Researcher: The target is the bacterial isochorismatase family protein YecD.

Target sequence: MTELNASRTALVVIDLQDGILPFAGGPHSANDVVARAARLAEKFRANGSPVVMVRVGWSSDYAEALKQPVDTAPPGHALPENWWSYPAALGKQESDIEVTKRQWGAFYGTDLELQLRRRGIDTVVLCGISTNIGVESTARNAWEMGFSLILAEDACSAASAEQHNHSLKFIFPRIARIRSTDEIIAAL

Starting minibinder sequence: MFKLSEEEKRELDEHIDDEEAREIALQAAENYLEYLKEQGISDDDSEEALEDAYYYQLFAYYLYFSQ

Predicted structure:
Amino acid sequence: MTELNASRTALVVIDLQDGILPFAGGPHSANDVVARAARLAEKFRANGSPVVMVRVGWSSDYAEALKQPVDTAPPGHALPENWWSYPAALGKQESDIEVTKRQWGAFYGTDLELQLRRRGIDTVVLCGISTNIGVESTARNAWEMGFSLILAEDACSAASAEQHNHSLKFIFPRIARIRSTDEIIAAL
Amino acid sequence: MFKLSEEEKRELDEHIDDEEAREIALQAAENYLEYLKEQGISDDDSEEALEDAYYYQLFAYYLYFSQ
């Protein structure tokens, strides 16, 4: 892999929060995804590259939630107390940029694009949970917005390996460069 | 751990006719109990703990994956 320009590259970490970690069904475990994201974040900070920690959730009245008719609508319940917190192993720093999203895509209805553009970022390294949902939705948006994308495949996971592998086979090759955590770290 | 009431569990069971969602929720429940054990928060692996975790994850599945 060719070298990455640290001054124009940011790390975007999707939904590595305690309420979401149980849904790392495969192929990569929650512990592996978190550890690999932490290694990426440490390397990015060391090179002066921005690190963005994205989390998802809603207000207690769910005003931000989509309610259009669908075949599988959830019943209404309050979010658990631990929904929002970051695992300690992620090593989140106060200096990290924090983005709260309300839908699958991290750019939708957030200041993510503003944060990246004002720092001169044109390349995004993306990781997190779930590969085929929030990670993929964010990647599709970033692609259409003109960002270059690198997916840290081994720092992603989905509800099943099948769902993850579908995205890796049919979607990400068309919109990103797919790399391992080690390859990305070596390129910085 | 956040627990759903017996009434809430019943409402989920009546609302859901999706075997895949139940399989995902069961895997997520097992992952959650293992995470609590690894973090030193709880080592409860009883059938009751698994059931509570299962219904919590079934609720969370429908919330998270529908947005």

Modeller: All structures and binding effects here are computed rather than measured, so they may be mistaken.

Researcher: How does the binder swap Asn31Leu fare?

Modeller: Binder Asn31, in helix 2, rests on target Pro22 and hydrogen-bonds to its backbone. The mutant scores about level, so the parent sequence, the best design so far, stays. Leucine keeps the packing without the bond, which therefore seems dispensable.

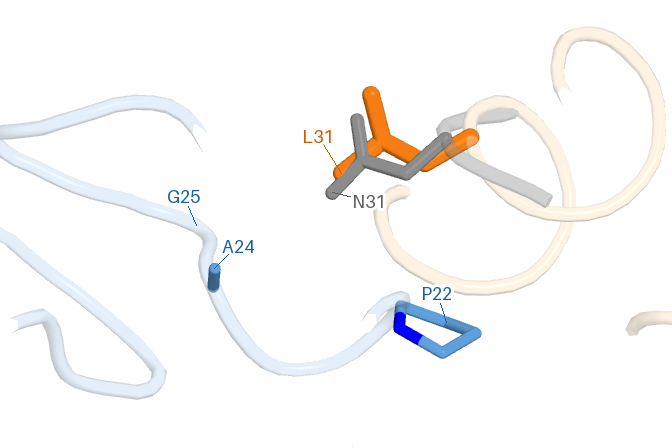
Asn31Leu, with the old side chain gray, the new one orange, and target Pro22, Ala24 and Gly25 blue. Here and below, any dashes link polar atoms that lie close in one sampled model; a bond that most other predictions lack is treated as absent in the text.

Researcher: What about His15Leu with Ala60Val?

Modeller: His15, in helix 1, bonds to the backbone of target Ala73, while Ala60, in helix 3, touches target Phe23. The pair is superior by the score and is kept. Leu15 meets target Thr72, and Val60 reaches target Trp83 as well as Phe23. Added nonpolar contact may explain the gain, but neither swap can be credited alone.

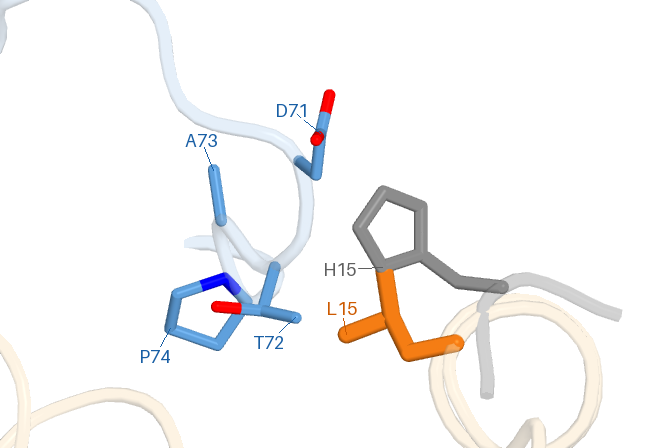
His15Leu near target Thr72 and Ala73, with the old binder laid onto the new pose.

Researcher: And Gln67Val?

Modeller: The binder's terminal Gln67 lies against target Trp58, Ala65 and Leu66, and hydrogen-bonds to target Leu66, Gln103 and Trp104. By the score this mutant is inferior, so glutamine stays. Valine retains only the Trp58 contact, probably because it is too short and lacks a polar tip.

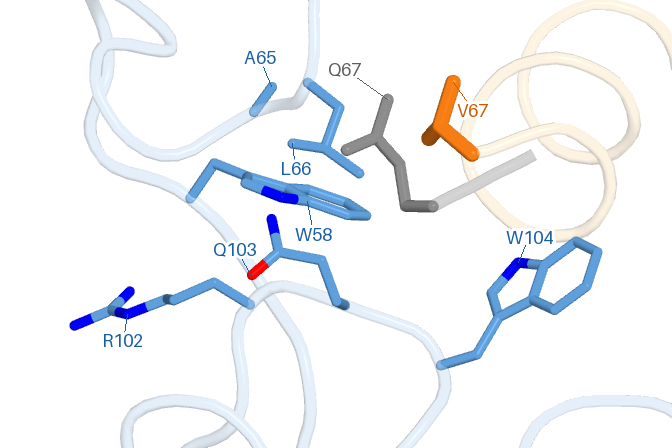
Gln67Val among target Trp58, Leu66, Gln103 and Trp104.

Researcher: What does Leu12Trp do?

Modeller: Leu12, in helix 1, sits against target Pro75. The swap is inferior by the score and is dropped. Tryptophan adds target His77, but binder Ala28 and Asn31 lose interactions with target Pro22. Its bulk may disturb the seating of helix 2.

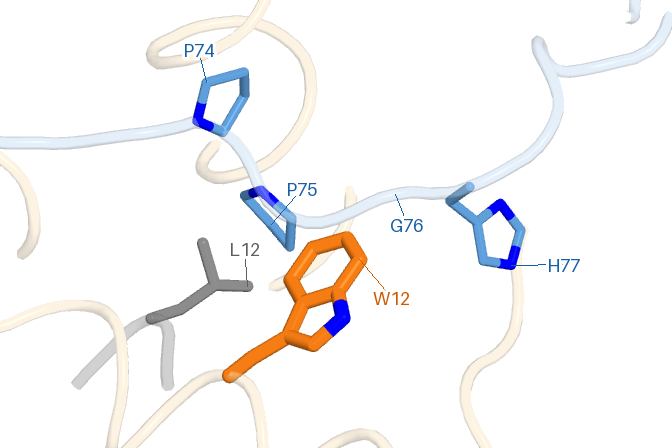
Leu12Trp beside target Pro75 and His77.

Researcher: How about Ala28Thr?

Modeller: Ala28, in helix 2, nestles against target Pro22 and Phe23. The score marks threonine as inferior, so alanine remains. Thr28 keeps only Phe23, and binder Gln57 loses its own contact with that ring. The space may be too tight for a branched side chain.

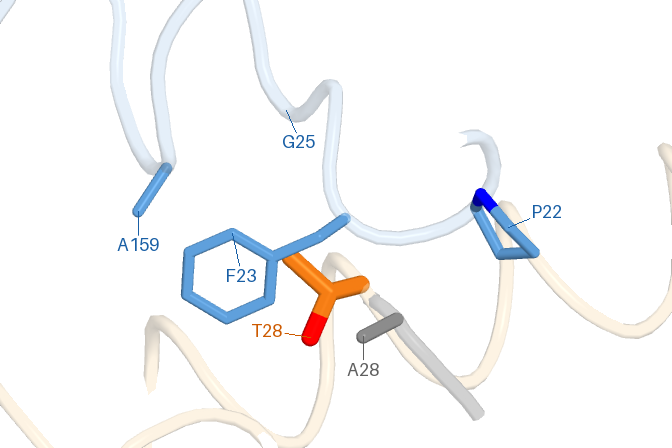
Ala28Thr facing target Pro22 and Phe23.

Researcher: What comes of Glu11Tyr?

Modeller: Glu11, in helix 1, only grazes target Pro75. This mutant is superior by the score and becomes the parent sequence. Tyrosine lies against target Pro74 and Pro75 and bonds to the backbone of target Ala73. Aromatic rings pair well with prolines, which probably suits this loop.

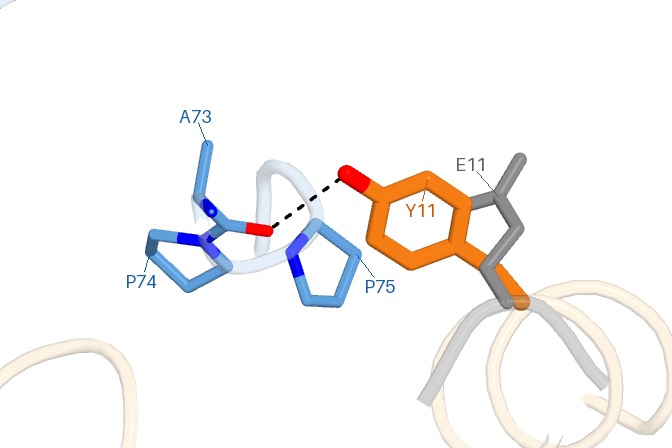
Glu11Tyr alongside target Ala73, Pro74 and Pro75.

Researcher: And Leu63Arg together with Phe65Tyr?

Modeller: Both are in helix 3. Leu63 touches target Trp58, Tyr62 and Pro74; Phe65 touches target Ile133 and Ala159 and makes a backbone bond to target Trp104. The pair is inferior by the score and is discarded. Arg63 gains a bond to the backbone of target Pro75, and Tyr65 one to target Ser130, yet binder Tyr11 and Phe59 come off target Pro74. Burying polar groups may cost more than the bonds repay, though the swaps cannot be judged separately.

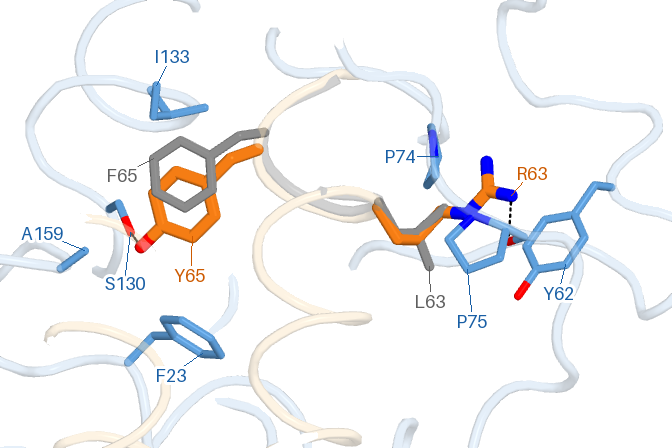
Leu63Arg and Phe65Tyr with target Phe23, Tyr62, Pro75, Ser130 and Ile133.

Researcher: What happens with Tyr35Met?

Modeller: Tyr35, in helix 2, contacts and hydrogen-bonds to target Asp18. Methionine is superior by the score and carries forward. It gives up the bond but touches target Asp18, Leu21 and Pro22, suggesting that a flexible nonpolar chain fits this patch more closely.

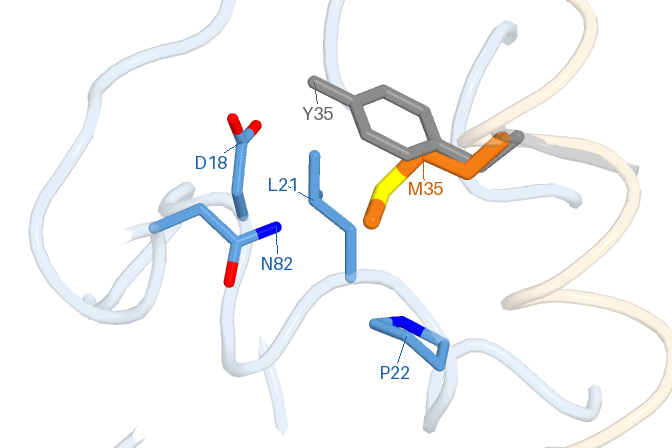
Tyr35Met near target Asp18, Leu21 and Pro22.

Researcher: How does Phe2Ile compare?

Modeller: Phe2, in the binder's opening loop, leans on target His77 and Pro80. The score is essentially unchanged, and the parent sequence stands. Isoleucine reaches both partners, so the ring appears unnecessary.

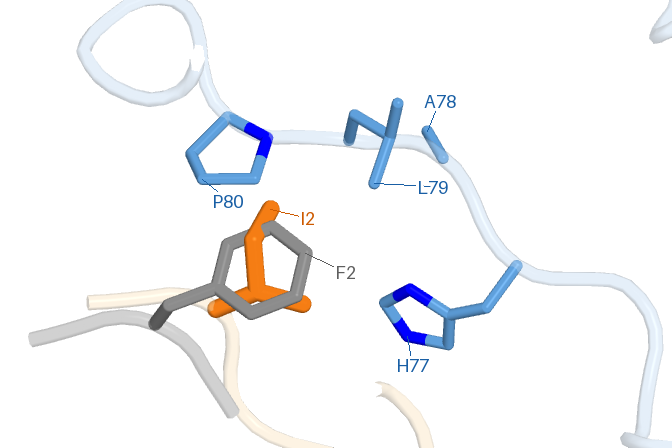
Phe2Ile beside target His77 and Pro80.

Researcher: And Leu15Phe?

Modeller: Leu15 rests on target Thr72. The mutant roughly ties, so leucine stays. Phenylalanine finds no lasting contact with the target, which suggests that this packing contributes little.

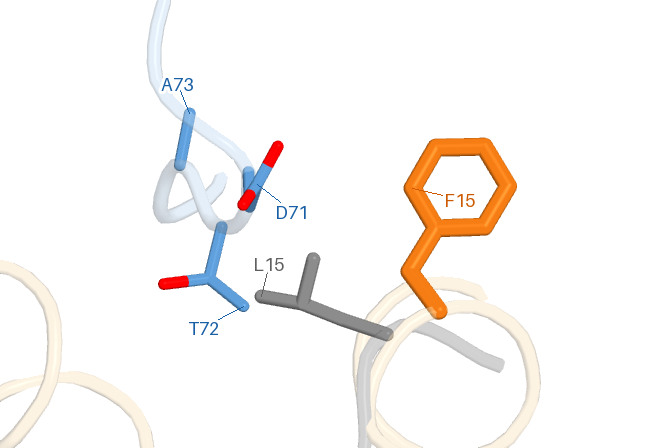
Leu15Phe near target Asp71, Thr72 and Ala73.

Researcher: What if Leu15Phe comes with Ala28Tyr?

Modeller: Leu15 again starts on target Thr72, and Ala28 on target Pro22 and Phe23. This mutant is far inferior by the score and is set aside. No reliable bound arrangement emerges, so new contacts cannot be described. Since Leu15Phe alone is neutral, tyrosine is the likely cause, consistent with threonine's result and a cramped site.

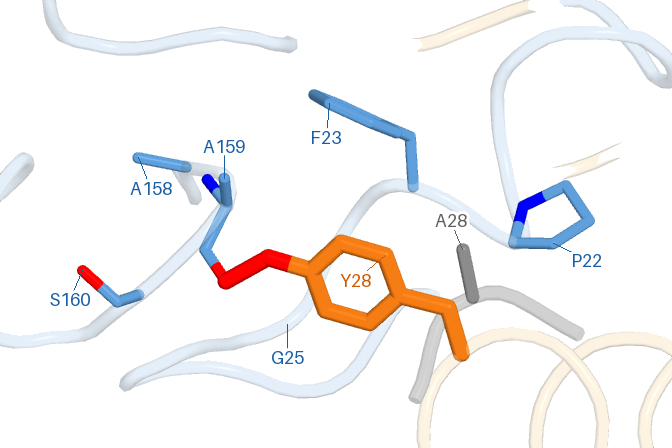
Ala28Tyr with target Pro22, Phe23 and Ala159.

Researcher: What about Tyr62Gln on the binder?

Modeller: Binder Tyr62, in helix 3, touches target Thr72 and Pro74. The score hardly moves, and tyrosine is retained. Glutamine keeps only Pro74, so the ring's extra contact seems to matter little.

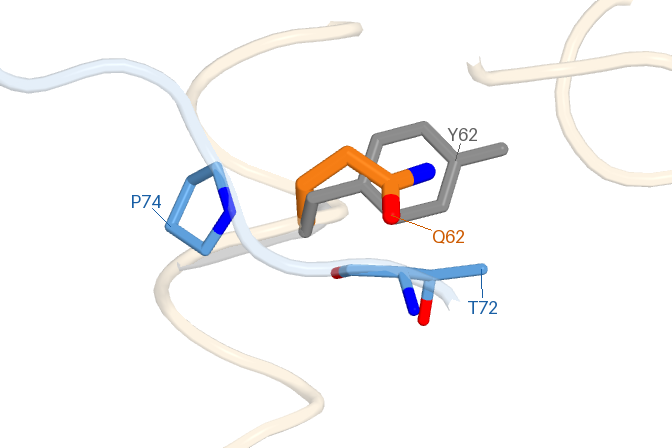
Tyr62Gln beside target Thr72 and Pro74.

Researcher: How do Phe2Ile and Leu4Phe fare together?

Modeller: In the opening loop, Phe2 contacts target His77 and Pro80, while Leu4 just brushes His77. By the score the pair is far superior, and it becomes the parent sequence. Both new residues lie against His77, and the binder shifts. Its Tyr11 trades target Ala73 and Pro75 for Thr72, its Phe59 meets target Tyr62, and its own Tyr62 meets target Lys67. Phe2Ile alone is neutral, so the Phe4 ring probably drives the gain, perhaps helped by Ile2.

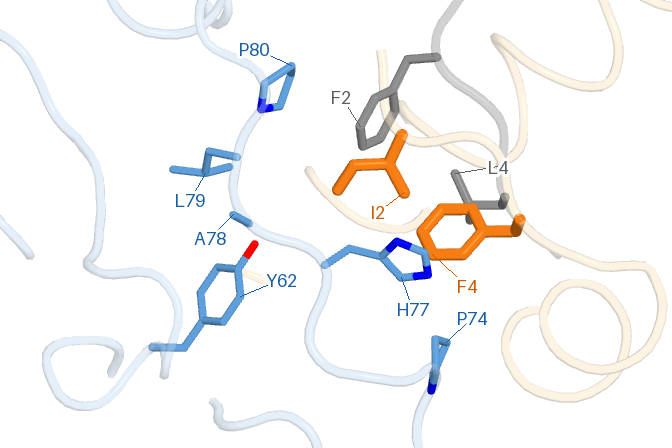
Phe2Ile and Leu4Phe with target Pro74, His77 and Pro80.

Researcher: And Phe4Val?

Modeller: Phe4 sits on target His77. Valine is inferior by the score, so phenylalanine stays. Val4 still touches His77, but the binder shifts again, returning its Tyr11 to target Ala73 and Pro75 and losing the new contacts of its Phe59 and Tyr62. The ring may support a placement that neither leucine nor valine does.

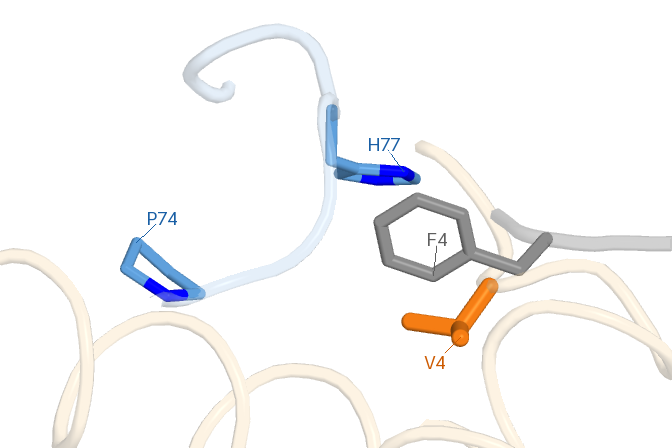
Phe4Val near target Pro74 and His77.

Researcher: What do Gln57Trp and Tyr62Asp do?

Modeller: In helix 3, Gln57 touches target Phe23, and binder Tyr62 touches target Lys67. The mutant comes out far inferior by the score and is not kept. Trp57 covers target Gly19, Pro22 and Phe23, while Asp62 scarcely reaches target Pro74, and binder Met35 and Gln39 lose target Asp18. Crowding by tryptophan or a poorly placed charge could be responsible; neither swap is isolated.

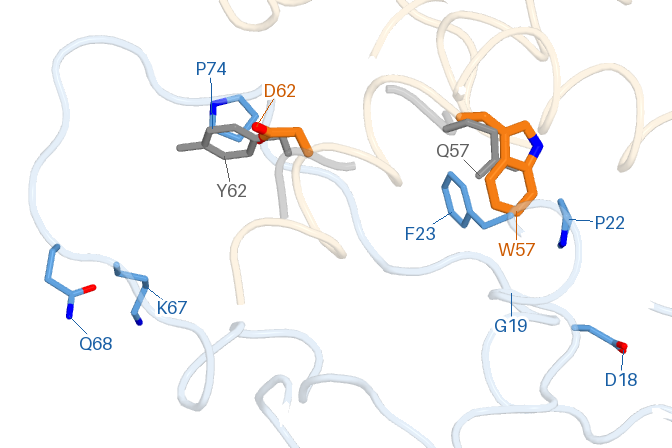
Gln57Trp and Tyr62Asp with target Gly19, Pro22, Phe23, Lys67 and Pro74.

Researcher: Which design is best overall?

Modeller: The one carrying Phe2Ile, Leu4Phe, Glu11Tyr, His15Leu, Tyr35Met and Ala60Val. It is far superior to the start by the score, and its interface is predicted with confidence.

Final sequence: MIKFSEEEKRYLDELIDDEEAREIALQAAENYLEMLKEQGISDDDSEEALEDAYYYQLFVYYLYFSQ

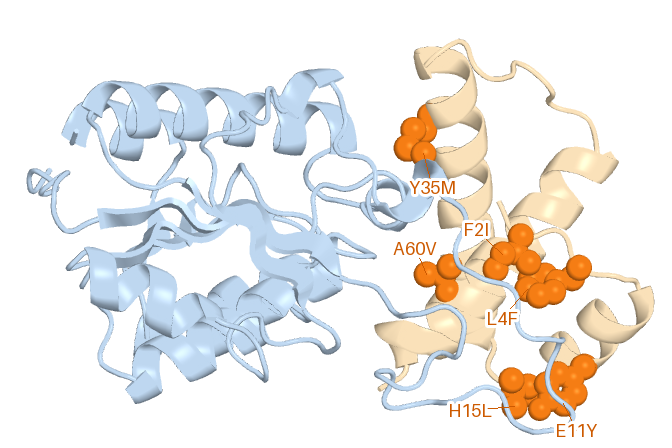
The final complex, with the target pale blue, the binder pale orange and side chains that differ from the start as orange spheres.

Researcher: What does this target want from a binder?

Modeller: The predictions favor snug nonpolar packing around target Pro22 and Phe23, from a small Ala28, a flexible Met35 and possibly Val60. They also favor aromatic rings at binder positions 4 and 11, against the target loop from Thr72 to His77.

At the binder's far end, the modelled interface rests on nonpolar Leu63 and Phe65, the long polar Gln67, and Tyr64. That tyrosine bonds to target Asp15 and Lys101 amid hydrophobic residues, although no swap tests it. Binder positions 2, 15, 31 and 62 tolerate some change.

The predictions disfavor enlarging binder Ala28, placing tryptophan at 12, or using valine at 4 or 67, as well as the pairs Leu63Arg with Phe65Tyr and Gln57Trp with Tyr62Asp. An added contact or hydrogen bond does not ensure better predicted binding, especially when others are lost in exchange.